Side-chain choices for a nanobody against a RelE/ParE family toxin

How can a binder cover a patch of hydrophobic side chains while accommodating the charges around it? Burying nonpolar surface is generally favorable, but a charged group taken out of water needs a partner. This problem arises on a type II toxin-antitoxin system RelE/ParE family toxin from Phaeodactylibacter, where valine, leucine and phenylalanine share a site with acidic and basic residues.

The target sequence, which may be one domain of the protein, is: MVKKYKVRITPKARQDLSQIVQYLRRSESNTVATNVKRGIMEAIGRLETYPESHEAFKEISTEQVVFRRMLKWEYKIVYTVDKEELVVLVVKIYHSHQRQEEIIDELKS

The starting nanobody is: EVQLVESGGGLVQAGGSLRLSCVASGIIFRSSNLAWYRQPPGNERDWVATILAFIIQFADSVKGRFTVSRDNAKNTLYLQMNSLEPEDTATYYCWDLYHDIWGQGTLVTVSS

The two are predicted to dock like this:
Amino acid sequence: MVKKYKVRITPKARQDLSQIVQYLRRSESNTVATNVKRGIMEAIGRLETYPESHEAFKEISTEQVVFRRMLKWEYKIVYTVDKEELVVLVVKIYHSHQRQEEIIDELKS
Amino acid sequence: EVQLVESGGGLVQAGGSLRLSCVASGIIFRSSNLAWYRQPPGNERDWVATILAFIIQFADSVKGRFTVSRDNAKNTLYLQMNSLEPEDTATYYCWDLYHDIWGQGTLVTVSS
Repeated sequence: MVKKYKVRITPKARQDLSQIVQYLRRSESNTVATNVKRGIMEAIGRLETYPESHEAFKEISTEQVVFRRMLKWEYKIVYTVDKEELVVLVVKIYHSHQRQEEIIDELKS
Repeated sequence: EVQLVESGGGLVQAGGSLRLSCVASGIIFRSSNLAWYRQPPGNERDWVATILAFIIQFADSVKGRFTVSRDNAKNTLYLQMNSLEPEDTATYYCWDLYHDIWGQGTLVTVSS
């Protein structure tokens, strides 16, 4: 039986997505912004099954908590998997052109 | 079974400080993921801060003025609020992200 996880998104990650959508609405179109939001949310929703299939984000992971990172288009989605509570928690969403050290510093702060 | 109880609210002058507490029961507090929200009078709830096991996140409006800490022995999350401004006036709520459980809130009033 495949375990099904409850997928939760932190307030900061929701803010990240909102900022991405607002930027796209201004720089591209409402249609592009809507499509990108939908695609990111669909990718996040798929984490309810096999959430450990994506790359570990070793730079911020600890013995106690493993962070993982998924790519959707040019966007990276950072999340944790709590196997005891069966919860996936999305903690950050960012454009792949942002420097990795900036993201690591933010998540370790 | 999860319960959150906030306390520490009150009236404070602009520039002052307050420390809010959120006491949690029914969860393993060390592994819990909690957040502070606030609801200004007549407005929607706004995110303030989140404490994840080892990551602390803040809304831009409070960064540098507010800090978050926890005491695992007391199952308590703290919000230290410094340099308070009248716009910080709100009911402050503690929220459990995993279980979607809210506390009852504690009122903070910042007078000019």

Residues are numbered sequentially along each chain, with no antibody numbering scheme. All structures and outcomes here are computed predictions, with no binding measurements behind them.

The site includes strands carrying target Arg8, Asp82, Leu89 and Val91, a helix carrying Pro11 and Lys12, and loop residues such as Thr10, Phe67 and Glu85. The nanobody meets it with its three CDR loops and part of its framework. Each candidate is made from, and compared with, the best design so far, called the incumbent.

1. Phe54Leu and Trp95Ile each replace an aromatic side chain with a smaller aliphatic one. Phe54, in CDR2, rests on target Val65, and Trp95, in CDR3, lies against target Pro11. The candidate ranks worse, so the starting design remains the incumbent. No reliable pose emerges. Lost ring surface is a plausible cause, but the two edits cannot be judged separately.

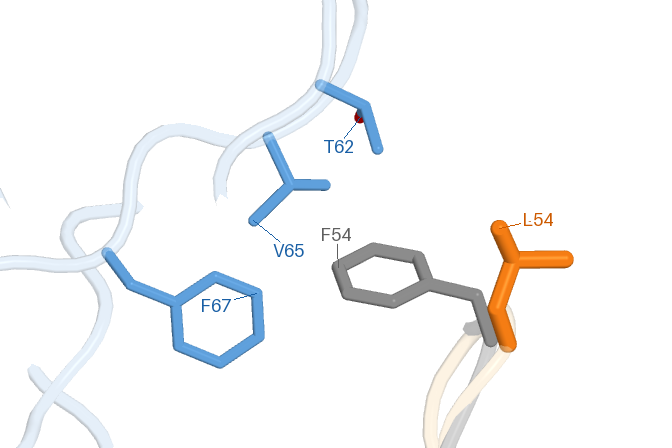
Phe54Leu, laid onto the earlier design's pose, is shown near target Thr62, Val65 and Phe67, with the old side chain gray, the new one orange and target residues blue. Dashes in these pictures mark polar contacts in a single prediction; the text counts only contacts that most of the models share.

2. Leu52Tyr in CDR2 comes with His99Arg in CDR3. Leu52 contacts target Thr10 and Val91, while His99 only grazes target Arg8 and Glu85. Predicted affinity is higher, and both edits are carried forward. Tyr52 keeps the leucine's partners and also reaches target Phe67 and Leu89. Arg99 forms a salt bridge with target Glu85, and binder Trp47 gains contact with target Gln15. Broader hydrophobic coverage and the charge pair could each help, and this comparison cannot divide the credit.

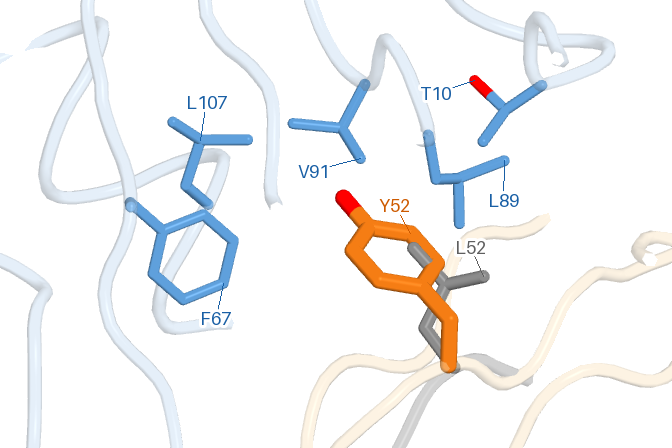
Leu52Tyr is shown with target Thr10, Phe67, Leu89, Val91 and Leu107.

3. Tyr98Phe removes a hydroxyl from CDR3. Tyr98 hydrogen-bonds to target Asp82 and packs against Asp82, Glu85, Val87 and Leu89. This candidate is far inferior by the score and is dropped. Its placement on the target is uncertain, so no new contacts can be read. Since only the hydroxyl differs, its bond to the carboxylate may help hold the loop in place.

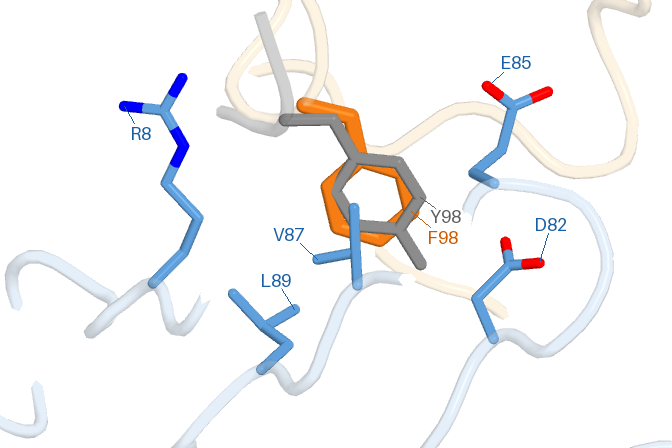
Tyr98Phe is shown with target Arg8, Asp82, Glu85, Val87 and Leu89.

4. Tyr98Asp and Asp100Gln are made together in CDR3. Tyr98 has the same hydrogen bond and packing as before, and Asp100 lies against target Arg8. Predicted affinity is much lower, and neither edit is kept. Again the pose is unreliable. An aspartate at 98 would give up the ring and bring negative charge toward target Asp82 and Glu85, although the second edit may also contribute.

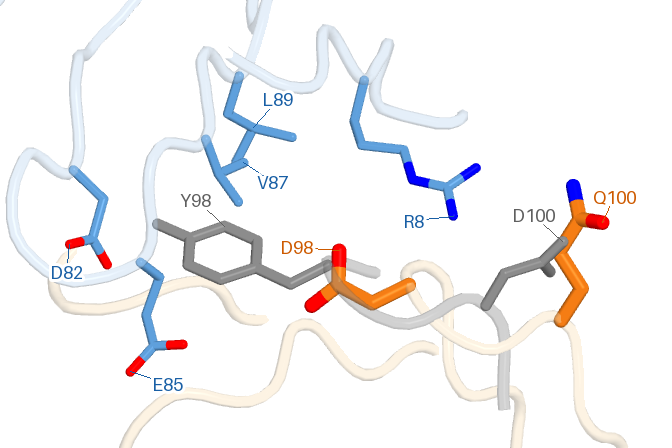
Tyr98Asp and Asp100Gln are shown with target Arg8, Asp82, Glu85, Val87 and Leu89.

5. Asp100Ser, on its own, shortens and neutralizes the binder side chain resting on target Arg8. The candidate ranks about level with the incumbent, which keeps its place. Serine makes only glancing contact with the arginine. The aspartate apparently contributes little, despite lying beside an opposite charge.

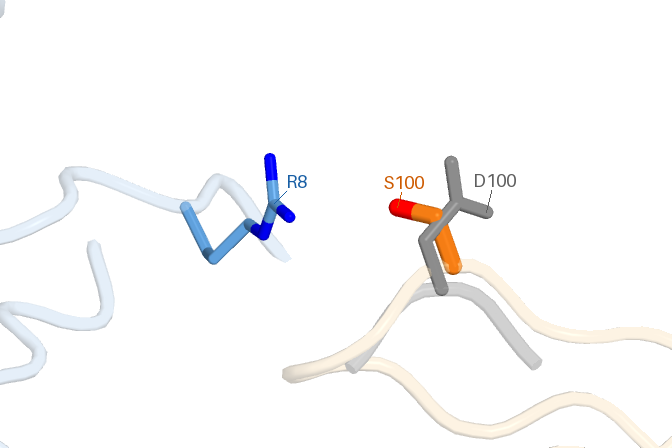
Asp100Ser is shown beside target Arg8.

6. Asn33Ala trims a CDR1 residue that touched target Leu89 in the starting design but has no consistent partner in the incumbent. The result is superior by the score and becomes the incumbent. Ala33 packs against target Leu89, while binder Tyr98 loses its hydrogen bond to target Asp82. A methyl group probably suits the neighboring leucine better than an amide that needs polar partners. Evidently a design can improve while giving up a hydrogen bond.

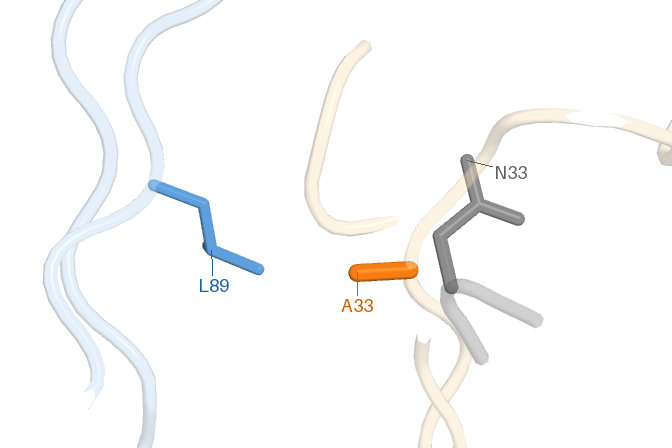
Asn33Ala is shown beside target Leu89.

7. Gln57Lys adds a positive charge in CDR2, where the glutamine lies against target Lys12. Predicted affinity is lower, so Gln57 stays. Lys57 instead hydrogen-bonds to the backbone of target Glu106 and Ser109. Binder Tyr98 regains its bond to target Asp82 but leaves Leu89, and binder Trp47 loses target Lys12. Repulsion between the two lysines may redirect the side chain, at a cost in packing that the new bonds do not repay.

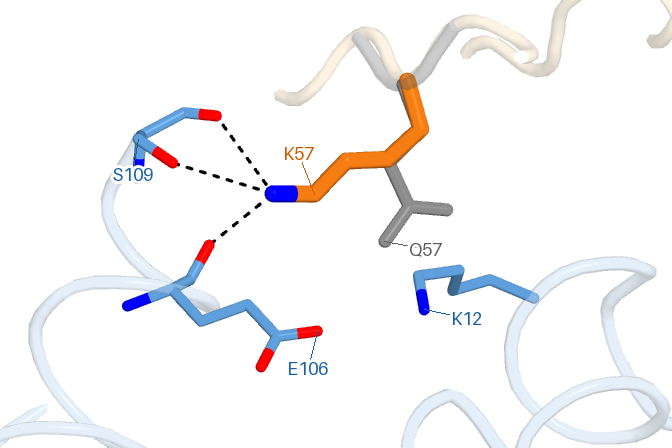
Gln57Lys is shown with target Lys12, Glu106 and Ser109.

8. Tyr98Arg offers a cation to the acidic part of the site. The tyrosine packs against target Asp82, Glu85, Val87 and Leu89, and its backbone hydrogen-bonds to target Arg8. The candidate ranks far worse and is discarded. Arg98 keeps the backbone bond and makes a salt bridge with Asp82, but loses Glu85 and Leu89. Binder Ala33 also comes off target Leu89, and binder Tyr52 off target Thr10. The charge pair seems a poor exchange for the ring's packing.

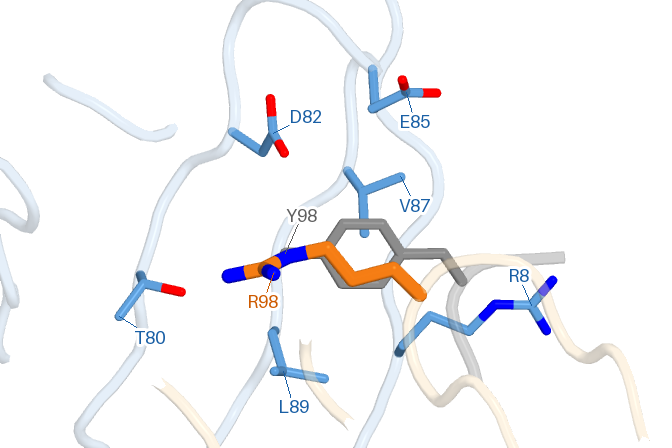
Tyr98Arg is shown with target Arg8, Thr80, Asp82, Glu85, Val87 and Leu89.

9. Tyr52Phe takes the hydroxyl off the CDR2 ring that covers target Thr10, Phe67, Leu89 and Val91. Predicted affinity is essentially unchanged, and the incumbent retains tyrosine. Phe52 touches all the same residues, which suggests that the ring does the work at this position.

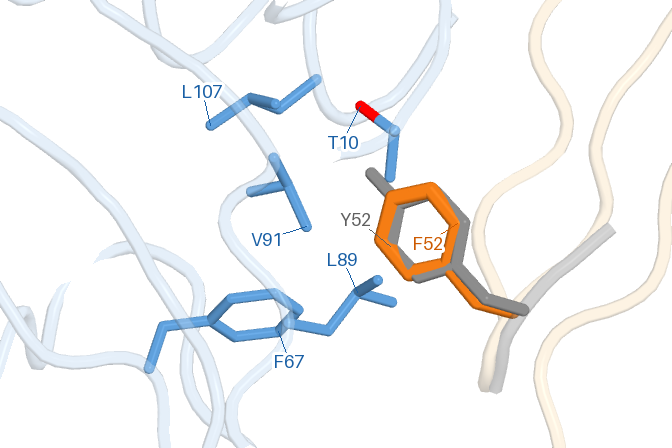
Tyr52Phe is shown with target Thr10, Phe67, Leu89, Val91 and Leu107.

10. Leu97Ile moves a side-chain branch closer to the CDR3 backbone. Leu97 packs on target Thr10 and makes a backbone hydrogen bond to target Arg8. This candidate ranks better and takes over as incumbent. Ile97 keeps the bond and now packs against Arg8 in place of Thr10, while binder Trp95 recovers contact with target Pro11. Beta-branched residues favor an extended backbone, so isoleucine may steady this segment against the target strand.

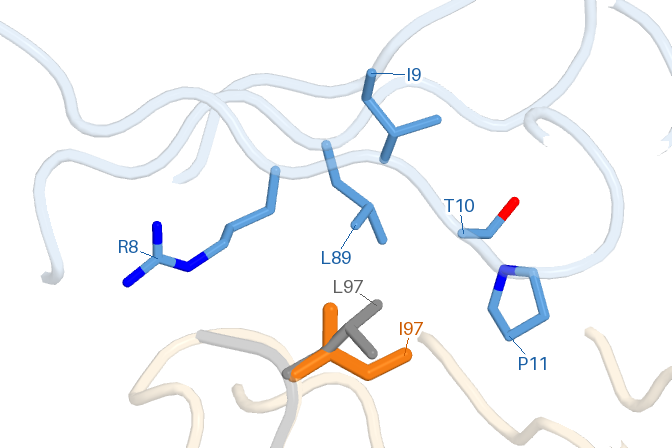
Leu97Ile is shown with target Arg8, Ile9, Thr10, Pro11 and Leu89.

11. Tyr98Phe is now made in the incumbent carrying Ala33 and Ile97. Here Tyr98 has its backbone bond to target Arg8 and packs on Asp82, Glu85, Val87 and Leu89, without a hydroxyl bond to Asp82. The candidate is inferior by the score and is set aside. Phe98 preserves those contacts, but binder Tyr52 shifts from target Thr10, Phe67 and Val91 to Thr80. The penalty is smaller than in candidate 3, and the local contacts do not explain it. The hydroxyl may influence how the whole binder sits.

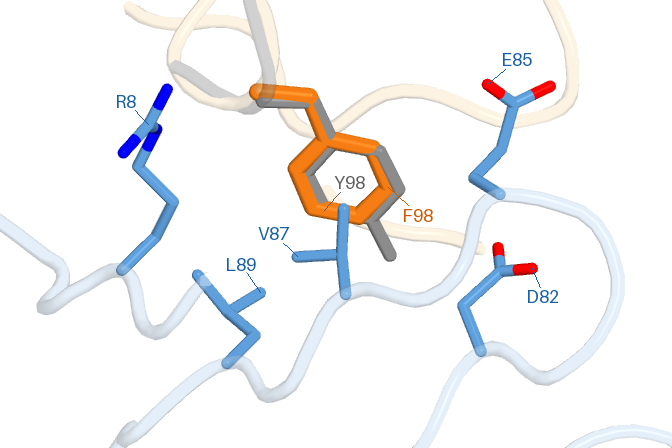
Tyr98Phe is shown among target Arg8, Asp82, Glu85, Val87 and Leu89.

12. Tyr98Leu puts a branched aliphatic group where the ring meets target Asp82, Glu85, Val87 and Leu89. Predicted affinity is far lower, and the tyrosine stays. Leu98 loses Glu85 and the backbone bond to target Arg8. Binder Tyr52 trades target Thr10 and Val91 for Thr80, binder Ala33 leaves target Leu89, and binder Phe54 picks up target Lys108. Hydrophobicity alone appears insufficient to hold the original arrangement.

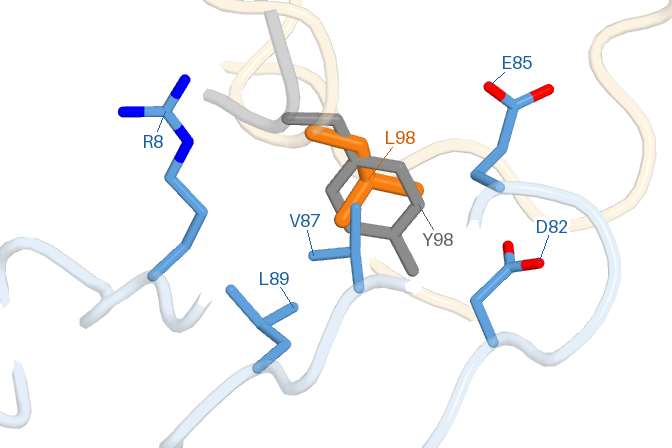
Tyr98Leu is shown with target Arg8, Asp82, Glu85, Val87 and Leu89.

13. Tyr98Met places a flexible, unbranched side chain against that same patch of target Asp82, Glu85, Val87 and Leu89. It ranks much worse than the incumbent and is rejected. Like leucine, methionine loses Glu85 and the backbone bond to target Arg8. Binder Ala33 again loses target Leu89, and binder Tyr52 moves from target Thr10 and Val91 to Val65 and Thr80. Flexibility does not seem to substitute for a broad, flat ring.

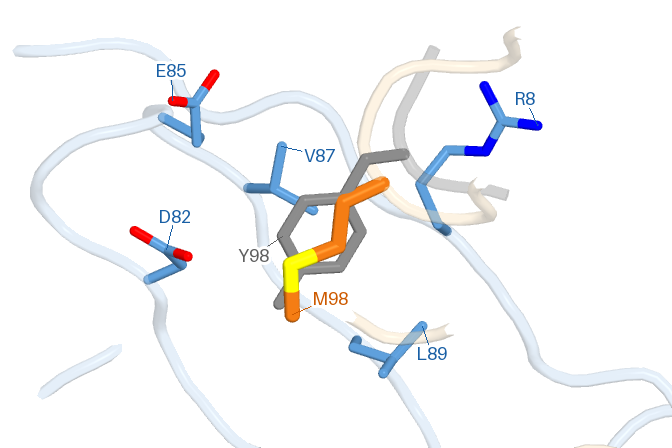
Tyr98Met is shown with target Arg8, Asp82, Glu85, Val87 and Leu89.

14. Tyr52Met replaces the ring spanning target Thr10, Phe67, Leu89 and Val91 with a slender chain. By the score the candidate is inferior, leaving the incumbent unchanged. Met52 retains Phe67 and Leu89 and reaches target Thr80, but gives up Thr10 and Val91. Binder Ala33 also loses target Leu89. Methionine is probably too narrow to cover this surface.

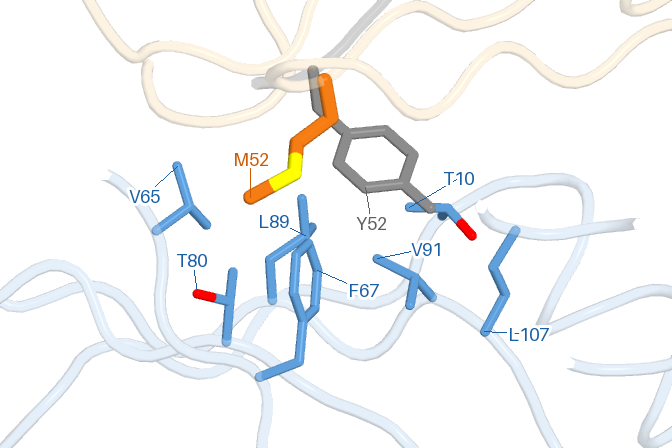
Tyr52Met is shown with target Thr10, Val65, Phe67, Thr80, Leu89, Val91 and Leu107.

15. Thr50Phe enlarges a CDR2 residue that only brushes target Pro11. The candidate ranks worse, so threonine is retained. Phe50 packs on target Thr10 and Pro11, binder Phe54 reaches target Lys108, and binder Tyr98 bonds to target Asp82. However, binder Tyr52 leaves target Thr10, Phe67 and Val91 for Thr80. The added ring likely crowds a neighbor that was already well placed.

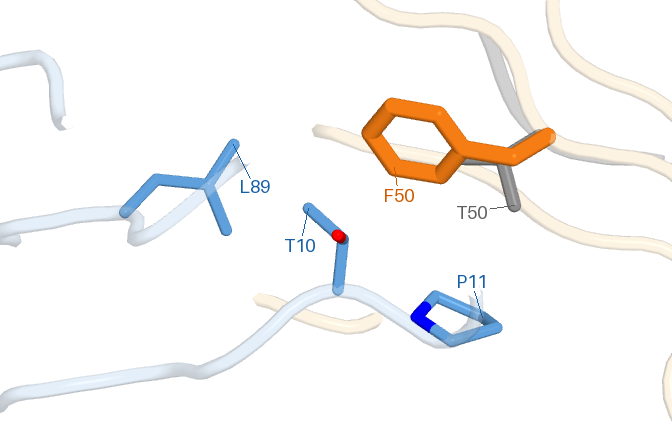
Thr50Phe is shown with target Thr10, Pro11 and Leu89.

16. Ile55Val removes one carbon from a CDR2 side chain lying against target Phe67 and Leu107. The score barely distinguishes the two designs, and isoleucine stays. Val55 touches both residues only lightly. This hydrophobic contact apparently tolerates a little slack.

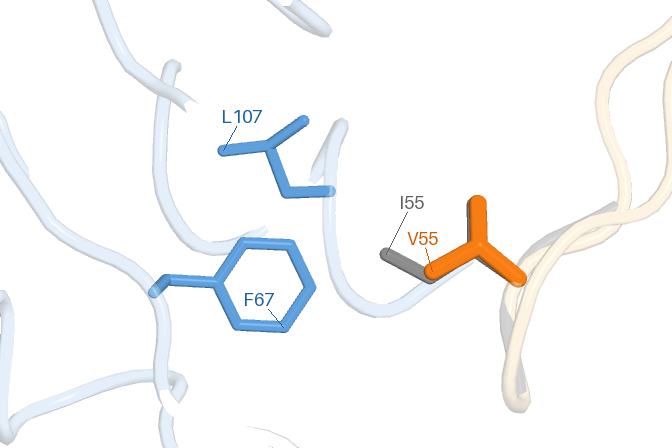
Ile55Val is shown with target Phe67 and Leu107.

17. Tyr52Leu restores the starting residue in CDR2, while Asp100Glu lengthens an acid in CDR3. Tyr52 covers target Thr10, Phe67, Leu89 and Val91, and Asp100 now scarcely reaches target Arg8. Predicted affinity is lower, and both edits are dropped. Glu100 makes a salt bridge with Arg8, and binder Tyr98 bonds to target Asp82, but Leu52 holds only Leu89 and Val91. Binder Ala33, Trp95 and Ile97 also lose packing. Losing the ring is a plausible cause, given candidate 14, although neither edit is isolated here.

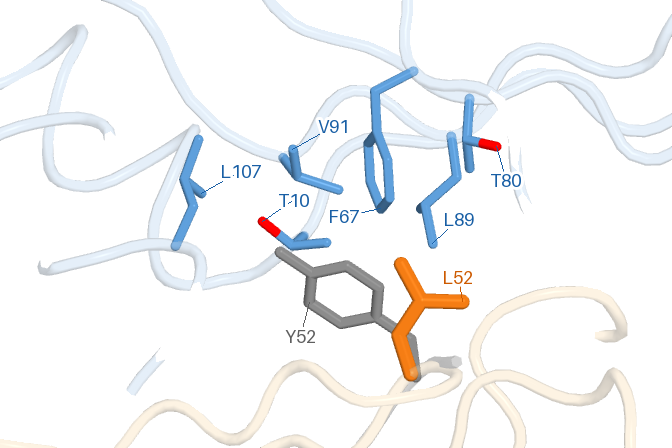
Tyr52Leu is shown with target Thr10, Phe67, Thr80, Leu89, Val91 and Leu107.

18. Ile55Ala cuts the side chain touching target Phe67 and Leu107 down to a methyl group. This candidate ranks below the incumbent and is not kept. Ala55 loses Phe67 and merely grazes Leu107. Binder Phe54 gains target Val65, while binder Tyr52 loses target Thr10. Taken with the valine result, this suggests that position 55 needs some minimum of nonpolar bulk.

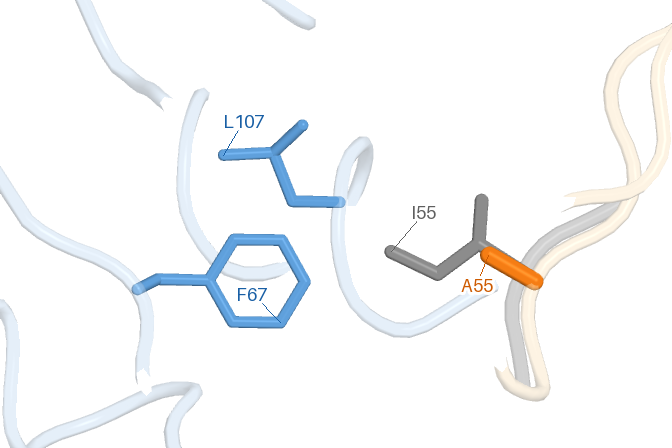
Ile55Ala is shown with target Phe67 and Leu107.

19. Tyr52Gln brings a polar amide to the surface formed by target Thr10, Phe67, Leu89 and Val91. Predicted affinity is much lower, and the incumbent stands. Gln52 hydrogen-bonds to target Thr80 but keeps only Leu89 of the ring's partners. Binder Ala33 loses target Leu89, and binder Ile97 no longer packs on target Arg8. The new bond probably cannot repay so much lost nonpolar contact.

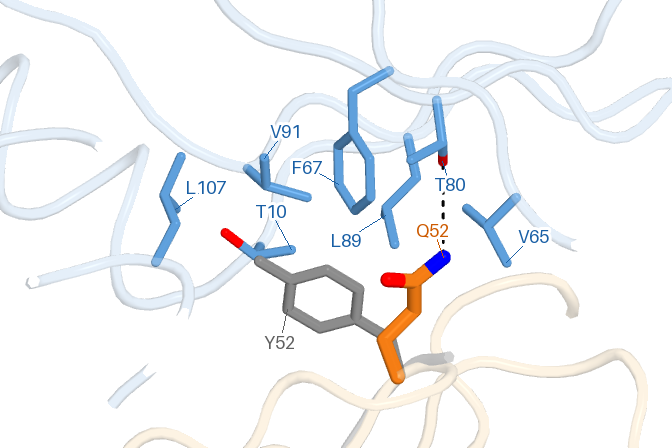
Tyr52Gln is shown with target Thr10, Val65, Phe67, Thr80, Leu89, Val91 and Leu107.

The best design overall is candidate 10, which carries Asn33Ala, Leu52Tyr, Leu97Ile and His99Arg. It ranks far better than the start, and its interface is predicted with confidence.

Its sequence is: EVQLVESGGGLVQAGGSLRLSCVASGIIFRSSALAWYRQPPGNERDWVATIYAFIIQFADSVKGRFTVSRDNAKNTLYLQMNSLEPEDTATYYCWDIYRDIWGQGTLVTVSS

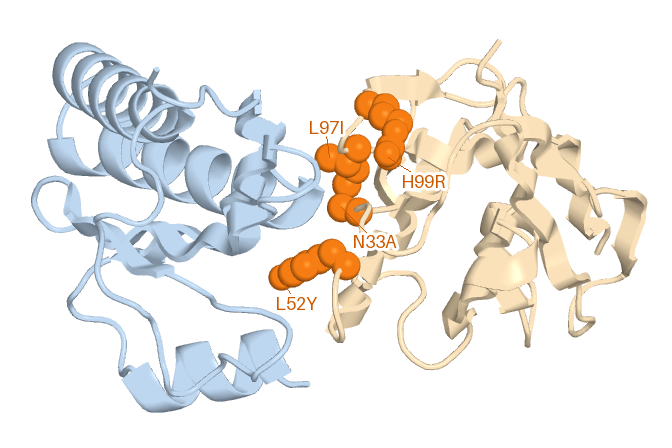
The whole final complex is shown with the target pale blue, the binder pale orange and the side chains that differ from the start as orange spheres.

What does this target want from a binder? The predictions favor two aromatic anchors. Binder position 98 prefers tyrosine over every alternative tried, with its ring against target Asp82, Glu85, Val87 and Leu89. Position 52 accepts tyrosine or phenylalanine across target Thr10, Phe67, Leu89 and Val91.

Around these, the predictions favor alanine at 33 beside target Leu89, isoleucine or valine at 55 near target Phe67 and Leu107, and isoleucine at 97, whose backbone joins that of 98 in bonding to target Arg8. Binder Arg99 pairs with target Glu85, though its benefit is never tested alone. Binder Tyr37, Trp47 and Trp95 cover target Pro11 in the model, with their individual contributions likewise untested. Position 100 tolerates serine as well as aspartate.

The predictions disfavor nonaromatic residues at either anchor, a bulky ring at 50, alanine at 55, and lysine at 57 next to target Lys12. Above all, they argue against gaining a salt bridge or hydrogen bond at the expense of the packing around the two rings.